Scientist: What surface does this nanobody cover on its target, the PaaI-like acyl-coenzyme A thioesterase from Acetobacteraceae?

The target sequence is: MTVIPQSAEDALPPPPGFVPLPETLASSYNLAGGGFLVAQEAGALIGGFRVTAACCNRAGFCHGGKLATVCDVFLALAVVFREDLRDDFLPTVSLTMDFMAPVARGAWAELQADTLRITRSLVFAQGLVTVDGIPAARASAVYHRTPPARDSTHSMGAALRAIL

The starting nanobody is: QVQLVESGGGMVQPGGSLRLSCAASGFTFEIYPSSWVRRAPGKGPEWVSVIMPSDGDTSYADSVKGRFTISRDNAKNTLYLQMNSLKPEDTALYYCATLVPEGDKLRWHWGQGTQVTVSS

This is the structural model for those sequences.
């Protein structure tokens, strides 16, 4: 079922090129908080979301927990997309967030990621949240690898490429 | 099939006015939010205004507040943008957009745009 925003301030359109995640990759917890959209730029996955009232603390700024949730999900997908990993999912081992500036309601928050290193069991990644090109938060994450069953035909990277 | 066709762009002098129109078809226009978005030369896209289907709730970018008015005519399936006190900074390609269902998700659909040029 689709849910239309309740107010104009919460219905601000994203930049062109941003689309919802495939259902198979959209986690229920992330979606309950409003989720995020994805786009492709120069072979890299870019994330973004509009800061709505539901994202905000009492002061009208995006909650740190919202930013953390989005970064946790996005960084894993960005690595999978760039590196074409075949893992079924990437459980989080560590997530560290630095909140550098407040992000106001109505802002378009964009997410970028770098893959730092992939080992047999671990993925090391980092990310940046920007508003109008200005850094507002950064993330550092470690994920555990869970390679698919030998005969798996599913690929998170392929699902992302199909919508982009 | 969702279609959005913009018109009404053109060249005007600073301080002038224009009214943009967007003809909508292929969906139930009156029950979804609609927006104007612009792209200035050498810049990324910028939302301008949003109008909600019920009660006429609207929002405007700070750069256009008090000068631009978004409106809709549901009988004609048409979205409007009245642009007054135009400035050179308003020069851009203006797009109509509507948030509608596609499968079980909401997705913004875009028109092709109409050019507005404000120069002396």
């Amino acid at each position: 079922m689709t849910v239309i925003p309740q107010s104009a301030e919460d219905a601000l359109p994203p930049p062109p090129g941003f689309v919802p995640l495939p259902e198979t990759l959209a986690s229920s917890y992330n979606l309950a908080g409003g989720g995020f959209l994805v786009a492709q730029e120069a072979g890299a996955l870019i994330g973004g979301f509009r800061v709505t009232a539901a994202c905000c603390n009492r002061a009208g700024f995006c909650h740190g927990g919202k930013l953390a949730t989005v970064c946790d999900v996005f960084l894993a997908l960005a690595v999978v997309f760039r590196e074409d990993l075949r893992d079924d999912f990437l459980p989080t081992v560590s997530l560290t967030m630095d909140f550098m500036a407040p992000v106001a309601r109505g802002a378009w928050a964009e997410l970028q990621a770098d893959t730092l290193r992939i080992t047999r069991s671990l993925v090391f990644a980092q990310g940046l949240v920007t508003v109008d090109g200005i850094p507002a938060a950064r993330a550092s994450a470690v994920y555990h690898r869970t390679p698919p069953a030998r005969d798996s035909t599913h690929s998170m990277g392929a699902a992302l490429r199909a919508i982009l | 099939q969702v279609q959005l066709v913009e018109s009404g762009g053109g060249m005007v002098q600073p301080g002038g006015s224009l009214r943009l129109s967007c003809a909508a078809s292929g969906f139930t226009f009156e029950i979804y939010p609609s927006s104007w978005v612009r792209r200035a030369p050498g810049k990324g896209p910028e939302w301008v205004s949003v109008i909600m289907p019920s009660d006429g709730d609207t929002s405007y970018a700070d750069s256009v507040k008090g000068r631009f008015t978004i409106s809709r005519d549901n009988a004609k399936n048409t979205l409007y943008l009245q642009m007054n006190s135009l400035k050179p900074e308003d020069t851009a390609l203006y797009y109509c957009a509507t948030l509608v269902p596609e499968g079980d998700k909401l997705r913004w659909h875009w028109g092709q745009g109409t050019q507005v040029t404000v120069s002396s």

Colleague: It covers the target's proline-rich N-terminal stretch, mostly loop with a short helix. Every verdict on binding here, like every structure, comes from computation rather than measurement. Numbering runs sequentially along each chain, without an antibody scheme.

Scientist: With the starting nanobody as the baseline, is the Leu99Phe variant a weaker or stronger partner?

Colleague: Much weaker, the prediction says. Leu99 in CDR3 rests against target Pro5, and with phenylalanine no reliable complex emerges. The rigid ring may be too bulky there.

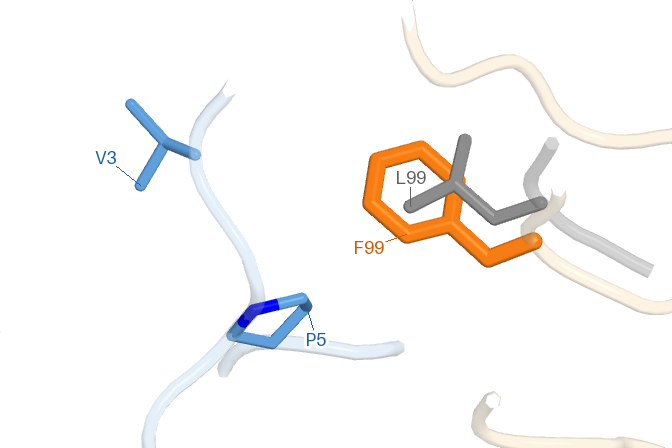
Leu99Phe beside target Val3 and Pro5, with the old side chain gray, the new one orange and target residues blue. Throughout, dashed lines are the polar contacts of just the one model drawn; only those that persist from model to model count as bonds in the text.

Scientist: Is binding better after Ser59Pro, or not?

Colleague: Predicted to be better, yes, and this becomes the baseline. Both residues at this CDR2 position touch target Ala8, so the contacts don't explain the gain. Proline may stiffen the backbone or better match alanine's nonpolar methyl group.

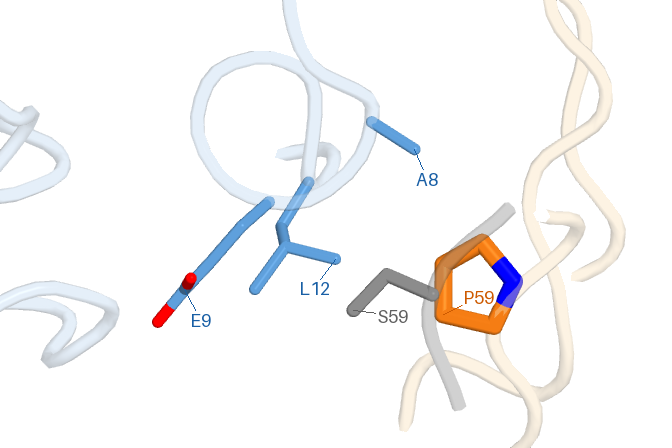
Ser59Pro with target Ala8, Glu9 and Leu12.

Scientist: Should Tyr32Trp be considered a gain-of-binding variant?

Colleague: No, it loses much of its predicted binding. Tyr32 in CDR1 lies against target Ile4, whereas the tryptophan variant cannot be placed with confidence. Perhaps a double ring doesn't fit.

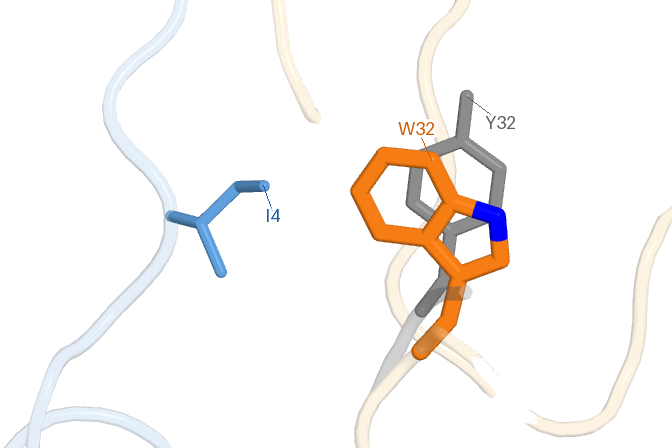
Tyr32Trp beside target Ile4.

Scientist: How does Met52Phe look for binding?

Colleague: Poor; modelled binding deteriorates sharply. Met52 in CDR2 lies along target Ser7 and Ala8, and phenylalanine leaves the docking uncertain. A flexible chain may follow that surface better than a flat ring.

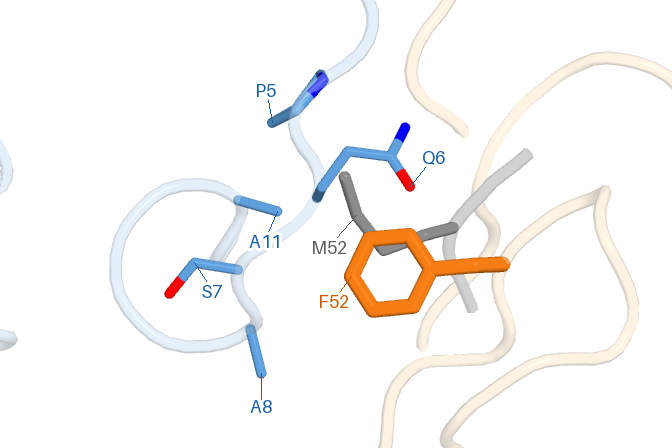
Met52Phe with target Pro5 through Ala8, and Ala11.

Scientist: Might Trp108Leu be expected to bind more poorly, or better?

Colleague: Far poorer binding is expected. Trp108 in CDR3 covers target Pro13 and Pro14, and the leucine variant has no dependable bound arrangement. Aromatic faces stack well on prolines, which is probably what leucine lacks.

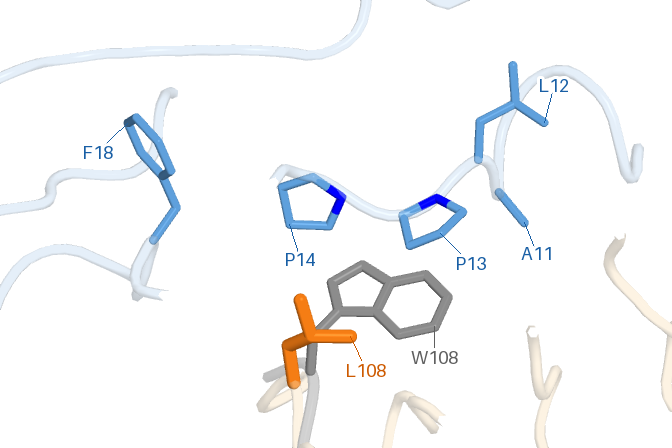
Trp108Leu overlaid on the earlier pose, with target Ala11 through Pro14, and Phe18.

Scientist: Does Met52Ser make a weaker or stronger partner?

Colleague: A far weaker one, by prediction. Methionine's contact with target Ser7 and Ala8 gives way to an unresolved interface. Small, polar serine probably offers too little packing surface.

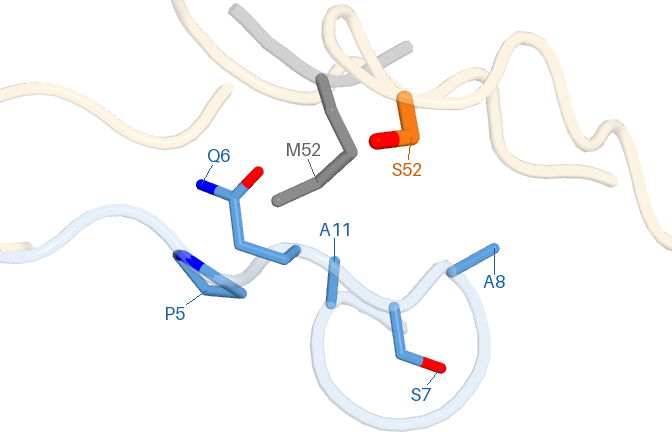
Met52Ser with target Pro5 through Ala8, and Ala11.

Scientist: Is binding better after Leu106Arg, or not?

Colleague: It's computed to be much worse. Leu106 in CDR3 nestles against target Thr2 and Ile4, while arginine yields no convincing complex. A long, charged side chain seems ill suited to that largely nonpolar contact.

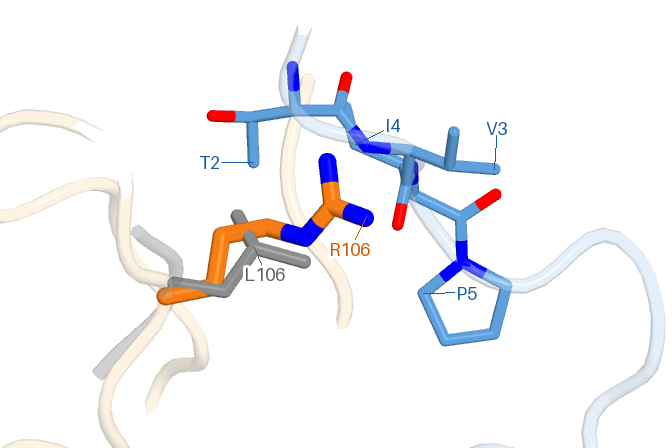
Leu106Arg overlaid on the earlier pose, with target Thr2 through Pro5.

Scientist: Does Val50Trp count as a gain of binding?

Colleague: No, it's a large predicted loss. Val50 in CDR2 meets target Ala8 and Leu12, and with tryptophan the nanobody's placement is uncertain. The space is probably too small for it.

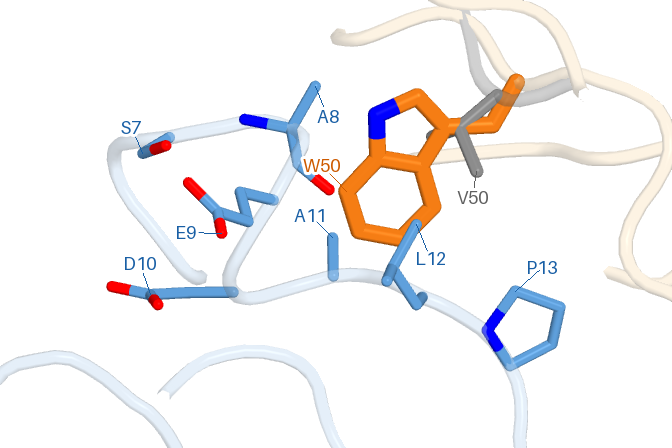
Val50Trp overlaid on the earlier pose, with target Ser7 through Pro13.

Scientist: How does Ser35Gly look?

Colleague: Poor, with a steep fall in computed binding. Ser35 in CDR1 touches target Pro13, and the glycine variant lacks a trustworthy bound structure. Removing the side chain may leave a gap or loosen the backbone.

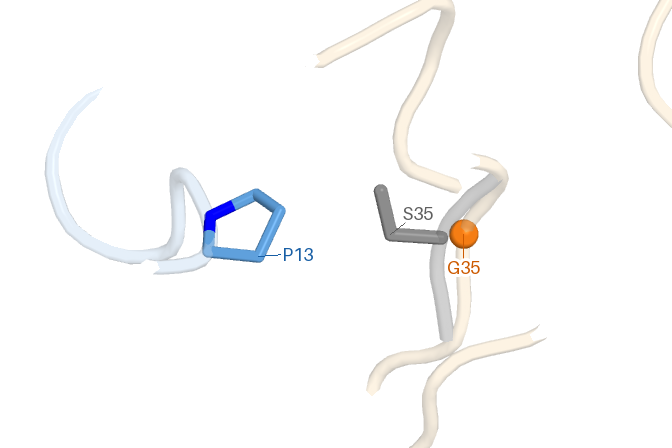
Ser35Gly overlaid on the earlier pose, beside target Pro13.

Scientist: What might be expected of Pro33Met?

Colleague: Much poorer binding is expected. Pro33 in CDR1 bridges target Ile4 and Ala11, but methionine gives no well-defined complex. The compact ring may both fit that spot and hold the loop in shape.

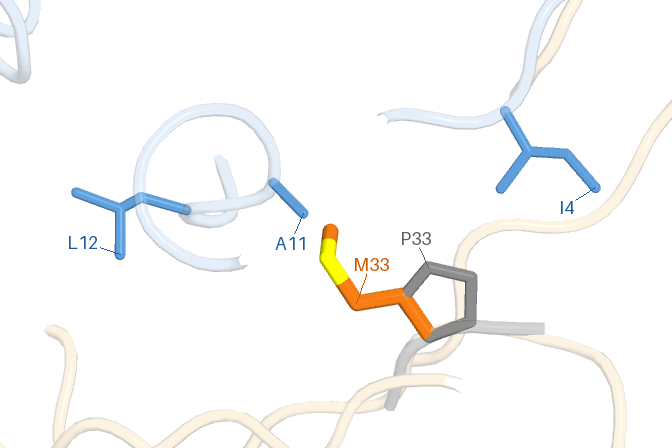
Pro33Met overlaid on the earlier pose, with target Ile4, Ala11 and Leu12.

Scientist: Is the Met52Arg variant weaker or stronger?

Colleague: Far weaker in the prediction. No credible interface replaces methionine's contact with target Ser7 and Ala8. Taken with phenylalanine and serine, this suggests the site needs length, flexibility and nonpolar character together.

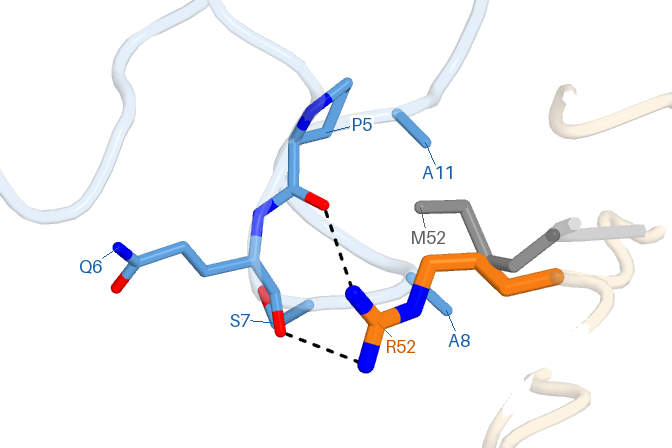
Met52Arg with target Pro5 through Ala8, and Ala11.

Scientist: Does binding improve after Trp108Phe, or not?

Colleague: No, it's predicted to be worse. Phenylalanine still covers target Pro13 and Pro14, and the loss is smaller than with leucine. An aromatic face seems to help, and tryptophan's broader one to help more.

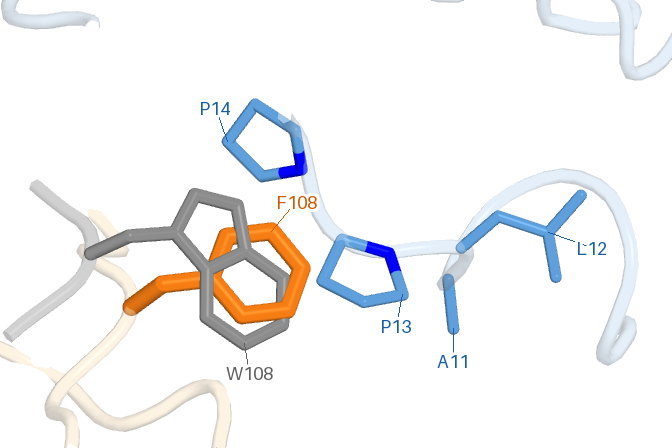
Trp108Phe with target Ala11 through Pro14.

Scientist: Should Lys105Ile be considered a gain-of-binding variant?

Colleague: Yes, it gains predicted binding and joins Ser59Pro in the baseline. Lys105 in CDR3 touches target Pro20 and hydrogen-bonds to the backbone of target Leu21. Isoleucine keeps only the proline contact, so a better nonpolar fit may outweigh the lost bond.

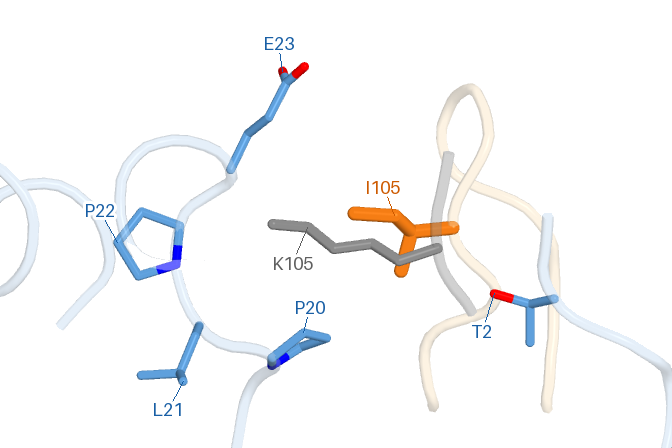
Lys105Ile with target Thr2 and Pro20 through Glu23.

Scientist: How does Glu30Lys look for binding?

Colleague: Poor; modelled binding declines. Neither residue at this CDR1 position makes lasting contact with the target. Elsewhere, the nanobody's Trp108 loses target Ala11 and its Trp110 loses target Pro14. The charge reversal may act indirectly, though the contacts don't show how.

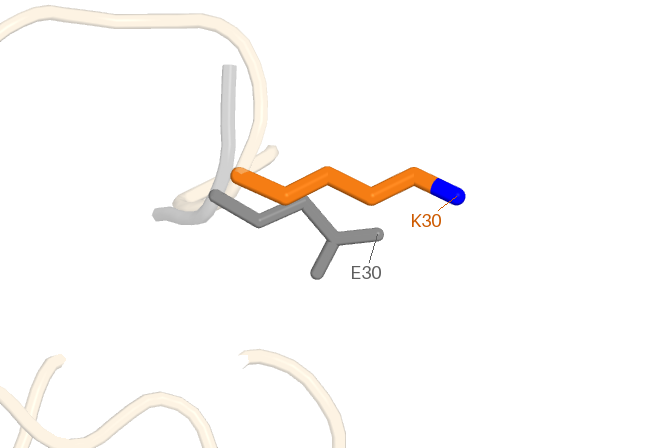
Glu30Lys, with no target residue near enough to be drawn.

Scientist: Might Val50Thr be expected to bind better or more poorly?

Colleague: Much more poorly, by prediction. In this baseline Val50 touches target Ala8, Ala11 and Leu12, while threonine keeps only Ala8. The nanobody's Trp108 picks up target Leu12, but its Val37 and Trp110 lose target Pro13 and Pro14, respectively. Threonine is about valine's size, so its hydroxyl probably sits badly in this nonpolar patch.

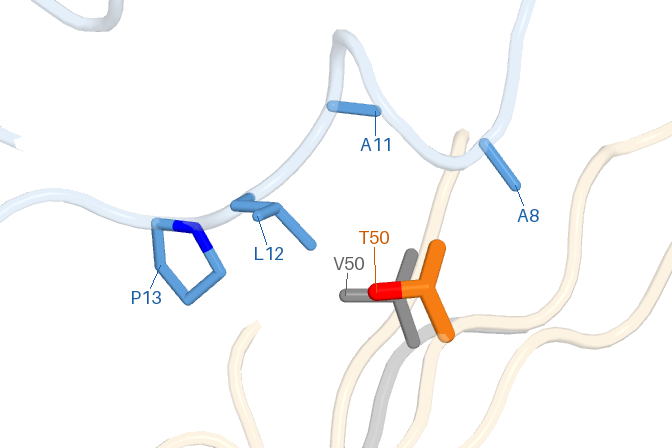
Val50Thr with target Ala8, Ala11, Leu12 and Pro13.

Scientist: Is the Pro101Asp variant a weaker or stronger partner?

Colleague: Much stronger, the prediction says, and the mutation enters the baseline. Pro101 in CDR3 has no consistent target contact in the preceding baseline, whereas aspartate hydrogen-bonds to target Thr2 and rests against Ile4. The nanobody's Met52 also reaches target Ala11, and its Trp110 reaches target Pro15. The new bond may anchor the target's N-terminal end, and removing proline may also let the loop settle closer.

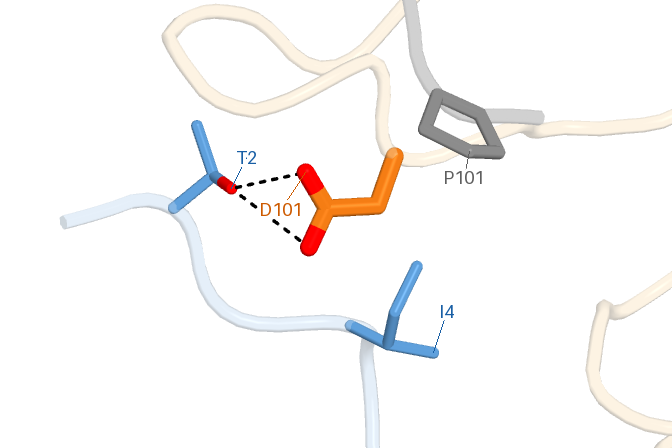
Pro101Asp with target Thr2 and Ile4.

Scientist: Is binding better after Leu106Tyr, or not?

Colleague: It's modelled as far worse. Leucine touches target Thr2 and Ile4, but tyrosine keeps only Ile4. The nanobody's Asp101 loses both its hydrogen bond and its packing, and its Met52 loses target Ala11. The larger ring may push the target away from Asp101.

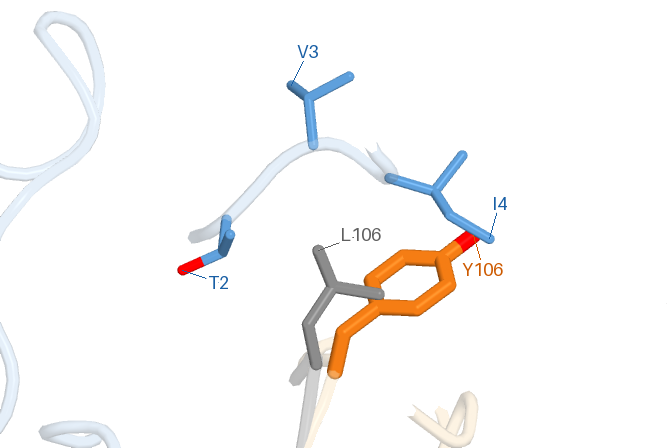
Leu106Tyr with target Thr2, Val3 and Ile4.

Scientist: Should Leu106Phe be considered a gain of binding?

Colleague: No, predicted binding drops heavily. Phenylalanine keeps target Thr2 and Ile4 and adds Val3, while the nanobody's Leu99 gains target Met1. Yet the same Asp101 and Met52 contacts vanish as with tyrosine. That points to the ring rather than the hydroxyl, and the added packing apparently doesn't compensate.

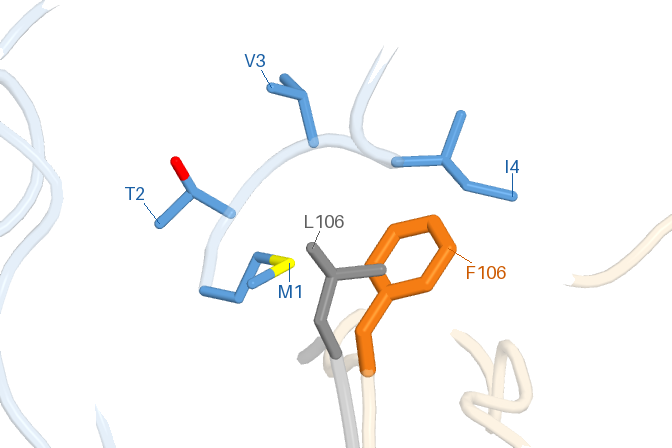
Leu106Phe with target Met1 through Ile4.

Scientist: Which design comes out best overall?

Colleague: The one carrying Ser59Pro, Lys105Ile and Pro101Asp. Its predicted binding is far better than the starting nanobody's, and its interface is modelled with confidence.

Its sequence is: QVQLVESGGGMVQPGGSLRLSCAASGFTFEIYPSSWVRRAPGKGPEWVSVIMPSDGDTPYADSVKGRFTISRDNAKNTLYLQMNSLKPEDTALYYCATLVDEGDILRWHWGQGTQVTVSS

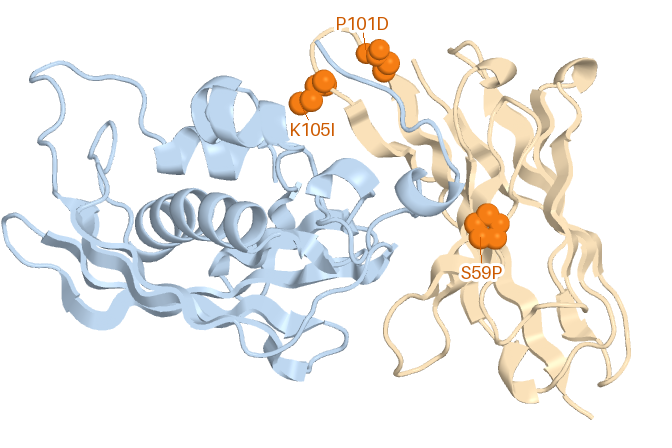
The whole final complex, with the target pale blue, the nanobody pale orange and side chains that differ from the start as orange spheres.

Scientist: So what does this target want from a binder?

Colleague: The predictions favor a closely fitted, mostly nonpolar surface. At the target's Thr2 to Pro5, they favor a hydrogen-bond acceptor, Asp101, alongside aliphatic Leu99 and Leu106, with Tyr32 and Pro33 against target Ile4. Around the target's Ala8 to Leu12, they favor small, nonpolar Val50, flexible Met52 and compact Pro59.

The target's Pro13 to Pro16 run is best served by the broad ring of Trp108 and by small Ser35. The nanobody's framework residues Val37, Pro45, Trp47 and Trp110 also line it, though no variant tests them. Against target Pro20, nonpolar Ile105 is preferred to lysine.

The predictions argue against extra bulk at nanobody positions 32, 33, 50, 99 and 106, polar or charged replacements at 50, 52 and 106, a ring at 52, smaller side chains at 35 and 108, and lysine at 30. They also disfavor added packing that comes at the expense of Asp101's hold on target Thr2 and Ile4.